# Antibody Fv designs against bovine NFATC1

The target was nuclear factor of activated T-cells, cytoplasmic 1 (NFATC1) from Bos taurus: PSLPALDWQLPSHSGPYELRIEVQPKSHHRAHYETEGSRGAVKASAGGHPSVQLHGYVESEPLTLQLFIGTADDRLLRPHAFYQVHRITGKTVSTASHEAVVCSTKVLEIPLLPENNMRATIDCAGILKLRNSDIELRKGETDIGRKNTRVRLVFRVHIPQPNGRTLSLQVASNPIECSQRSA

The starting Fv, numbered sequentially along each chain: VH: QVQLQESGPGLVKPSETLSLTCTVSGGSISSYYVHWVRQAPGKGLEWLGYIYYSGSTDYNTPFTSRLTISVDTSKNQFSLKLSSVTAADTAVYYCARGYRYDWSGYFDYWGQGTLVTVSS VL: EIVLTQSPDFQSVTPKEKVTITCRASQSIGSSIHWYQQKPDQSPKLLIKYASQSFSGIPSRFSGSGSGTDFTLTINSLEAEDAATYYCHQSSSLPYTFGQGTKLEIK

The two are predicted to dock like this:
């Protein structure tokens, strides 16, 4: 069957499994428009990059960690209307990734490997500010772009079960302030 | 039954761009990685980079400024372009398949390879 | 980047003998190592995936073992058709890398 919509509220722990952010991102990351050219990955407070681990998974098959940019100031966690995840590549990035689009939200797919204890270093993710002309407001949203500058990194994993169903977990990071300085 | 086949010019002049195509038959290209690997005469294997069907790529560090890997989904084709070639780029070039399901990526099907010689 | 060092570089062997090829990684890669056979003028062929899992259709005389940094490919009772160059390959982190190769010849 289909996977949960990105605005569904999902637990971080179920049965033997827990999805945890082992290293949190910094509280601030300057986002940029796509046309600005320069790109930077989200960093961790103590240096390095955030990391995420799935605990309790004992199978030999890799899984996919999804990452998207979610709201920080809304009552419910949902995809952010004004920011999208951006894939970072290059010589300083050791973590493989792909971009995908789910219902207008960019999602970064990152491997969780049993040989790495189901832990991924998130050195492949930046935050892109959408231009007003590119924004598709969701039901119930209004224009708040200039004041809606806080986000969270939202991670999901979908774990196949023996009965053919899929168990889905989600965890969101501490808030990240993404404001741009403007004239 | 999946088959990969490399094609392209076998001779390229120094400073020009090497351009190769990998054609996939016997199956859909969705959910696959295509990797490019080369082997200089008498030497070992060197991983160049990969592309996922969606267009996402990663390149080996020495090639980031010269290498472009792309996909044309309407033709089930993947392309490699390597600019500013020298004699050191003379090699047999392979394309190879990895499943997304096996993310960490052994290469289960390989093309037969095509020799590209860089010479005046 | 992760360096894979194979041993030996070359070995001349008699049919029916047991052959052991090692691959050492410069840092832990769990079981994310794969073995390929390449015969002259042919493309590589996958033998073993994830250190010890035989690929479909591969003769049982080929086996793999190891984890972490030390890995072994074993050919139990070598056949003449096994004369080839063997490569290990890691997929634990980018960039993906290969060992330098081990060439087996028949005496």
């Amino acid at each position: 069957p289909s996977l949960p919509a990105l605005d569904w509220q999902l637990p971080s722990h179920s049965g033997p499994y827990e999805l945890r952010i082992e290293v949190q991102p910094k509280s601030h990351h300057r986002a940029h428009y796509e046309t600005e050219g320069s790109r930077g990955a989200v960093k961790a407070s103590a240096g390095g990059h955030p990391s995420v681990q799935l605990h309790g998974y004992v199978e030999s098959e890799p899984l996919t960690l999804q990452l998207f940019i979610g709201t920080a100031d809304d009552r419910l966690l949902r995809p952010h209307a004004f920011y999208q995840v951006h894939r970072i590549t290059g010589k300083t990035v050791s973590t493989a990734s792909h971009e995908a689009v789910v219902c207008s939200t960019k999602v970064l797919e990152i491997p969780l490997l049993p040989e790495n204890n189901m832990r991924a270093t998130i050195d492949c993710a930046g935050i892109l500010k959408l231009r007003n002309s590119d924004i598709e407001l969701r039901k119930g949203e209004t224009d708040i772009g200039r004041k809606n500058t806080r986000v969270r990194l939202v991670f999901r994993v979908h774990i196949p079960q023996p009965n053919g169903r899929t168990l889905s977990l989600q965890v969101a990071s501490n808030p990240i302030e993404c404001s741009q300085r403007s004239a | 039954q999946v088959q990969l086949q490399e094609s392209g010019p076998g001779l390229v002049k120094p400073s020009e761009t090497l351009s190769l195509t990998c054609t996939v038959s016997g199956g859909s290209i969705s959910s696959y990685y295509v990797h490019w690997v080369r082997q200089a005469p008498g030497k070992g294997l060197e991983w160049l980079g990969y592309i996922y069907y969606s267009g996402s790529t990663d390149y080996n560090t020495p090639f980031t400024s010269r290498l472009t890997i792309s996909v044309d989904t309407s033709k089930n084709q993947f392309s490699l372009k390597l600019s500013s070639v020298t004699a050191a780029d003379t090699a047999v070039y392979y394309c190879a398949r990895g499943y997304r399901y096996d993310w960490s990526g052994y290469f289960d099907y390989w093309g037969q390879g095509t020799l590209v010689t860089v010479s005046s | 980047e992760i360096v894979l060092t194979q041993s030996p570089d070359f070995q001349s062997v008699t049919p029916k003998e047991k052959v052991t090829i090692t691959c050492r990684a410069s840092q832990s890669i769990g079981s994310s190592i794969h073995w390929y056979q390449q015969k002259p003028d042919q493309s590589p062929k996958l033998l073993i995936k994830y250190a010890s899992q035989s690929f479909s259709g591969i003769p049982s005389r080929f086996s793999g073992s190891g984890s972490g940094t030390d890995f072994t490919l074993t050919i139990n009772s070598l056949e003449a058709e096994d004369a080839a160059t063997y490569y290990c390959h890691q997929s634990s982190s980018l960039p993906y890398t290969f060992g330098q190769g081990t060439k087996l010849e028949i005496k």

All structures and effects on binding described here were predicted by computation, and none was measured in a laboratory.

1. Heavy p.Tyr50Val + p.Tyr99Leu left predicted binding as poor as at the start. The swaps replaced aromatic side chains in CDR-H2 and CDR-H3 with smaller aliphatic ones. Neither Fv could be placed reliably on the target, so there were no contacts to compare, and the starting sequence remained the working design.

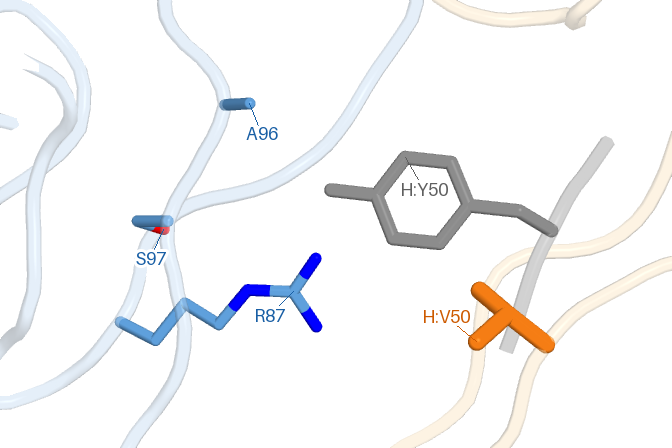
Heavy p.Tyr50Val, with the old side chain in gray, the new one in orange, and target Arg87, Ala96 and Ser97 in blue. In every panel, a dashed line is a polar contact in that particular model; the text counts only contacts that most of the models share.

2. Heavy p.Asp58Gln + p.Trp103Gln came out neither ahead nor behind in the prediction. Neutral, polar glutamine replaced an acid in CDR-H2 and a large ring in CDR-H3. The binding geometry stayed unresolved, and neither swap was kept.

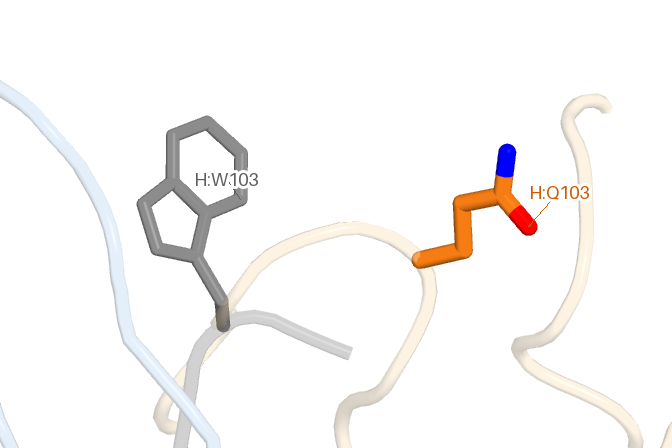
Heavy p.Trp103Gln, with the old binder laid onto the new pose and no target residue near enough to draw.

3. Heavy p.Tyr50Val + p.Ser56Asp was predicted to bind far better and became the working design. The Fv now took up a defined position, in which heavy Asp56 of CDR-H2 lay against target Arg87 and His98 and hydrogen-bonded to the backbone of target Glu99. A carboxylate plausibly suited this spot, with an arginine nearby and a backbone donor within reach. Heavy Val50 made no lasting target contact and had not helped alongside heavy Leu99, but removing the tyrosine may still have made room. Neither swap was tested alone.

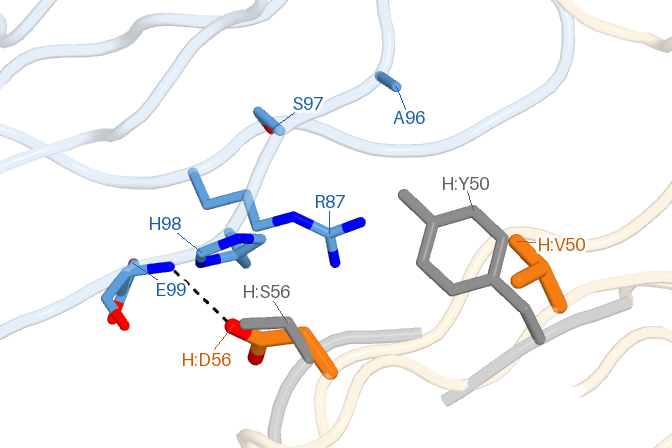
Heavy p.Tyr50Val + p.Ser56Asp, with target Arg87, Ala96, Ser97, His98 and Glu99.

4. With heavy p.Asp56Ser + p.Ser104Tyr, predicted binding was far weaker. The first swap removed the carboxylate beside target Arg87, His98 and Glu99, while the second added bulk at a CDR-H3 position that had no consistent target contact. The complex was no longer well defined. Either swap could have been responsible, and both were dropped.

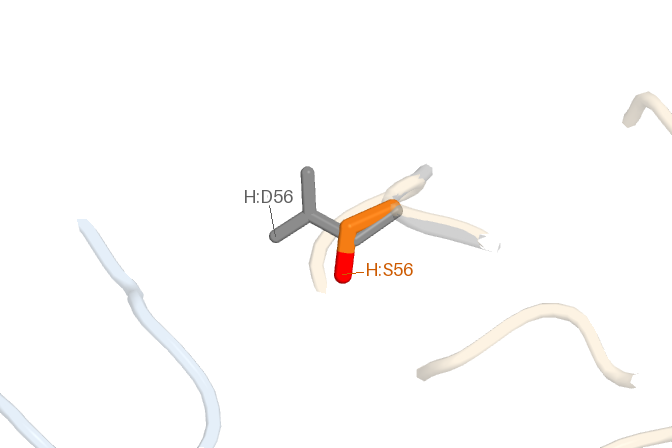
Heavy p.Asp56Ser, with the old binder superposed on the new pose and no target residue within drawing range.

5. Heavy p.Asp56Ser + p.Arg100Lys + p.Asp102Glu came out behind the working design in the prediction. Both CDR-H3 swaps preserved charge at peripheral positions: heavy Arg100 had no regular partner, and heavy Asp102 had only grazed target Pro62 and Leu113. That made the loss of heavy Asp56 the likelier cause, although the new model was too uncertain to confirm it.

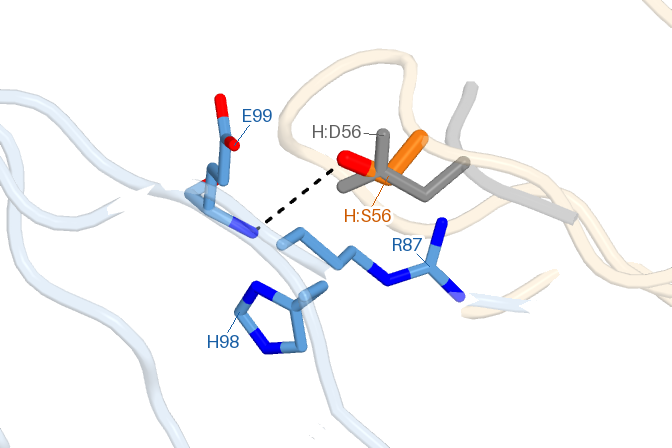
Heavy p.Asp56Ser, shown with target Arg87, His98 and Glu99.

6. Heavy p.Asp56Ser + p.Tyr101Thr was a poorer predicted binder. Heavy Tyr101 in CDR-H3 had merely brushed target Pro62, so shrinking it seemed to risk less than giving up the aspartate's packing and hydrogen bond. No dependable placement emerged, and the working design stood.

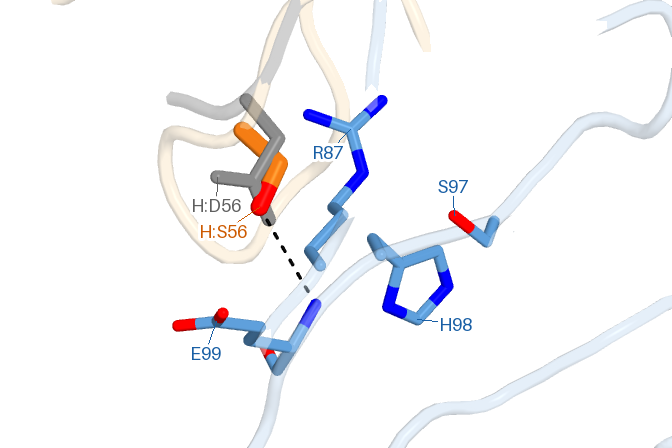
Heavy p.Asp56Ser beside target Arg87, Ser97, His98 and Glu99.

7. Heavy p.Asp56Ser + light p.Tyr96Trp was predicted to bind worse and was set aside. Light Tyr96 in CDR-L3 had made only glancing contact with target Ala96, and the new contacts could not be trusted. Every return to serine at heavy position 56 had now lost ground, whatever accompanied it. This suggested that the shorter, uncharged side chain could not hold CDR-H2 against target Arg87 and His98.

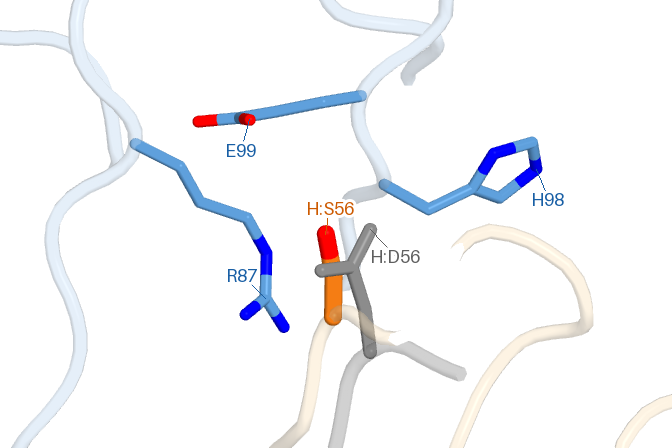
Target Arg87, His98 and Glu99 around heavy p.Asp56Ser.

8. Light p.Ser31Ile fell far behind in the prediction and was not kept. This CDR-L1 serine had just reached target Glu115, and with isoleucine the Fv had no reliable placement. A branched hydrocarbon may have been a poor neighbor for the acid, or may have disturbed the loop, but the faint original contact did not explain so large an effect.

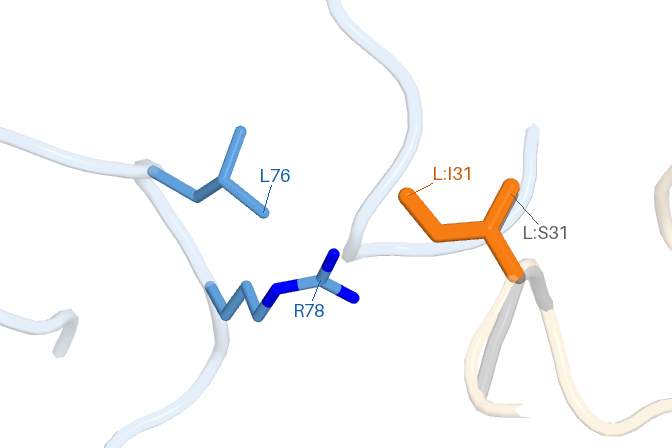
Light p.Ser31Ile with target Leu76 and Arg78, the old binder overlaid on the new pose.

9. Light p.Gln53Lys + p.Ser92Tyr + p.Tyr96Trp was a better predicted binder, and all three swaps entered the working design. In CDR-L3, light Tyr92 rested against target Asn116, which the serine had scarcely reached, probably because the ring offered more length and surface. Light Trp96 gave up the faint contact with target Ala96, and heavy Trp103 also lost its packing there. Light position 53, in CDR-L2, had no stable target contact before or after. The new tyrosine was the most visible explanation, but its share of the gain was not isolated.

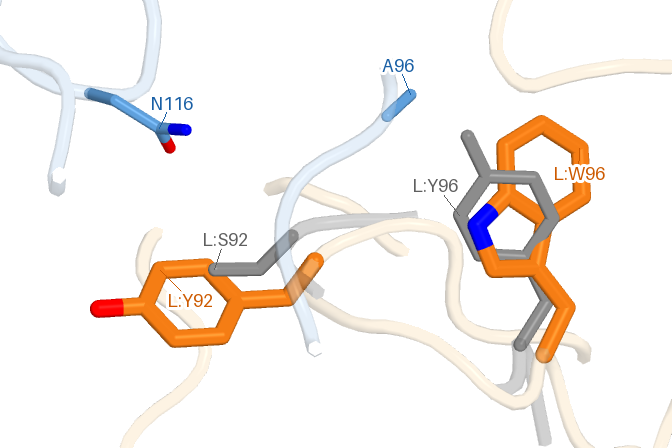
Light p.Ser92Tyr + p.Tyr96Trp, with target Ala96 and Asn116.

10. Heavy p.Asp56Lys made predicted binding far weaker. The aspartate had sat close to the like charge of target Glu99, so a positive side chain might have looked attractive, yet lysine left the complex unresolved. It could not accept a hydrogen bond from the target backbone through its side chain, and it would probably have been repelled by target Arg87. Those interactions apparently mattered more than the nearby acid, and the aspartate stayed.

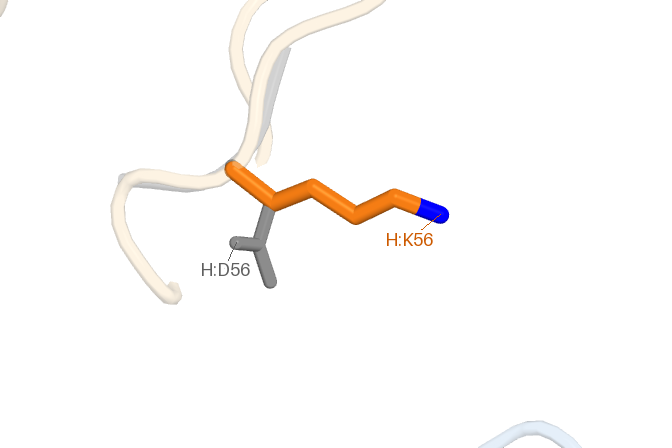
Heavy p.Asp56Lys, with the old binder laid over the new pose and no target residue close enough to show.

11. Heavy p.Gly105Ala came out far ahead in the prediction and was carried into the working design. Neither residue at this CDR-H3 position held a contact with the target, so the effect appeared indirect. Nearby heavy Trp103 gained packing against target Thr64 and Ser97, and light Ser93 settled against target Ser94, while heavy Asp102 lost its packing with target Pro62. Alanine allows fewer backbone conformations than glycine, and it may have steadied the loop in a shape that seated the tryptophan more fully.

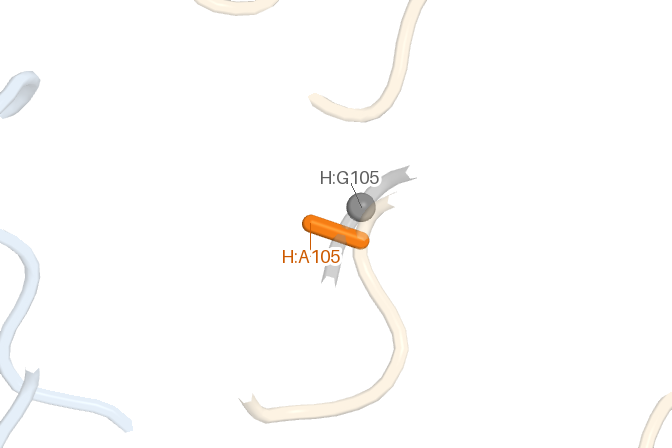
Heavy p.Gly105Ala, with no target residue near enough to be drawn.

12. Heavy p.Tyr101Ser + light p.Ser32Asn was predicted to bind far worse. In CDR-L1, light Asn32 hydrogen-bonded to target Asn116, where serine had only skimmed target Glu115 and Asn116. Heavy Ser101 lost the tyrosine's slight touch on target Pro62. Elsewhere, heavy Tyr52 gained packing with target Ala96, and heavy Ser54 gained packing and a hydrogen bond with target His98. However, heavy Tyr33 lost both kinds of contact with that histidine, and heavy Trp103 no longer packed against target Thr64. The new contacts apparently did not repay these aromatic losses, and the pair was discarded.

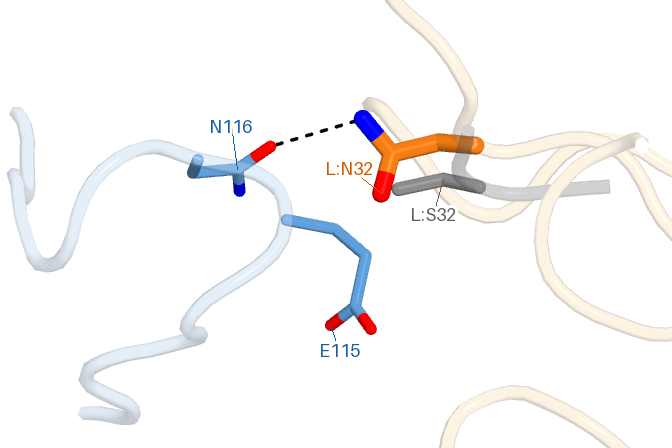
Light p.Ser32Asn, shown with target Glu115 and Asn116.

13. Heavy p.Ser104Arg + light p.Ser32Asn was a far poorer predicted binder than the working design and was dropped. Heavy Ser104 had no persistent target contact, and light Ser32 lay at the fringe of target Glu115 and Asn116. With both serines enlarged, the model was too uncertain to show which swap did the harm.

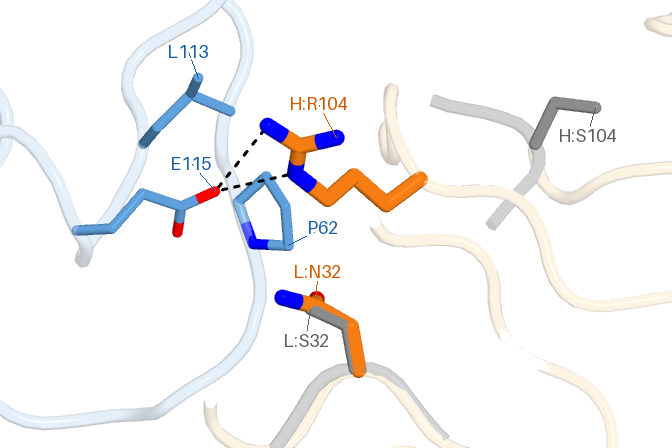
Heavy p.Ser104Arg + light p.Ser32Asn with target Pro62, Leu113 and Glu115, the old binder superposed on the new pose.

14. Heavy p.Ser104Arg alone came out far behind the working design in the prediction. It was enough to unsettle the complex without the light swap, whose own effect remained unknown. Lost contacts offered no explanation, since the serine had held none consistently. A long, charged side chain between heavy Trp103 and Ala105 may have crowded the interface or bent the loop. Serine was retained.

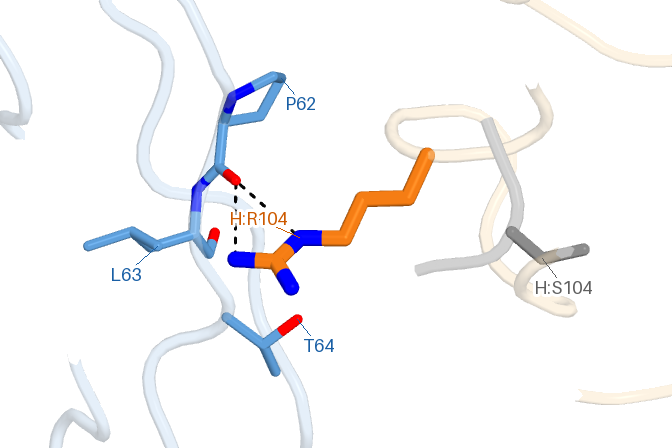
Heavy p.Ser104Arg with target Pro62, Leu63 and Thr64, the old binder laid onto the new pose.

15. For heavy p.Tyr52Asp + p.Tyr53His + p.Thr57Glu, predicted binding was far weaker. Both CDR-H2 tyrosines had leaned on target His98, heavy Tyr53 had hydrogen-bonded to target Glu109, and heavy Thr57 had bonded through its backbone to target Arg87. The swaps reduced aromatic surface and added acids to a loop already near target Glu99 and Glu109. Either change could have hurt, but no credible arrangement remained to examine, and the working design was unchanged.

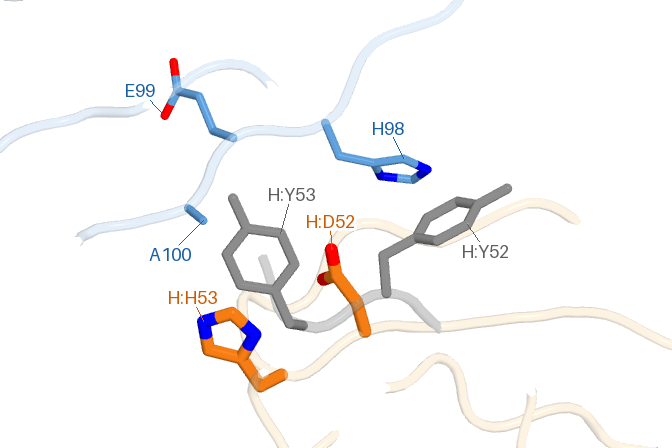
Heavy p.Tyr52Asp + p.Tyr53His with target His98, Glu99 and Ala100, the old binder overlaid on the new pose.

The best predicted binder overall was design 11: VH: QVQLQESGPGLVKPSETLSLTCTVSGGSISSYYVHWVRQAPGKGLEWLGVIYYSGDTDYNTPFTSRLTISVDTSKNQFSLKLSSVTAADTAVYYCARGYRYDWSAYFDYWGQGTLVTVSS VL: EIVLTQSPDFQSVTPKEKVTITCRASQSIGSSIHWYQQKPDQSPKLLIKYASKSFSGIPSRFSGSGSGTDFTLTINSLEAEDAATYYCHQSYSLPWTFGQGTKLEIK

It carried heavy p.Tyr50Val + p.Ser56Asp + p.Gly105Ala and light p.Gln53Lys + p.Ser92Tyr + p.Tyr96Trp. It was predicted to bind far better than the starting Fv, with moderate confidence in the modelled interface.

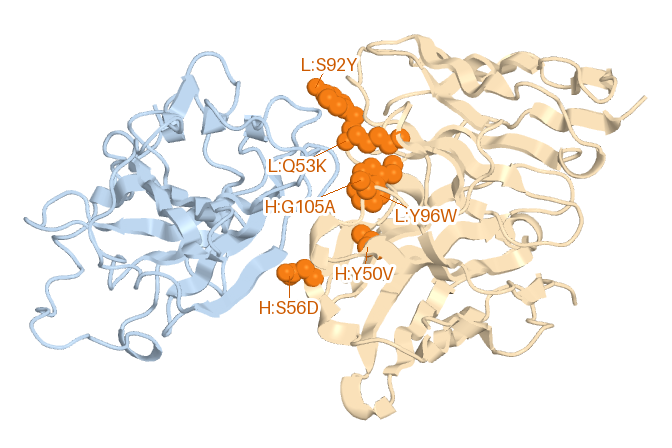
The whole final complex, with the target in pale blue, the binder in pale orange and the side chains that differ from the start as orange spheres.

The predictions favored a heavy chain that met target His98 with aromatic rings and target Arg87 with acids. Heavy Tyr33, Tyr52 and Tyr53 gathered around the histidine, with Tyr33 hydrogen-bonding to it and Tyr53 to target Glu109. At the arginine, heavy Asp58 formed a salt bridge, heavy Thr57 supplied a backbone hydrogen bond, and heavy Asp56 packed alongside while bonding to the backbone of target Glu99.

In CDR-H3, they favored a large aromatic followed by small residues. In the final model, heavy Trp103 hydrogen-bonded to target Thr64 and lay against target Thr64, Ala96, Ser97, His98, Glu109, Ile110 and Pro111, with serine preferred at heavy 104 and alanine at heavy 105. Heavy Thr61 added a framework contact with target Lys91.

On the light chain, the favored design met polar target residues with tyrosines: light Tyr50 hydrogen-bonded to target Glu115, and light Tyr92 rested on target Asn116. Light Ser93 and Leu94 lay against target Ser94, the leucine adding a hydrogen bond between backbones.

The predictions disfavored lysine at heavy 56, arginine at heavy 104 and isoleucine at light 31, each tested alone. Evidence against serine at heavy 56, tyrosine at heavy 104, asparagine at light 32 and replacing heavy Tyr52, Tyr53 or Tyr101 came only from combined swaps. Positions with little or no target contact were not necessarily free to vary, since several moved predicted binding sharply.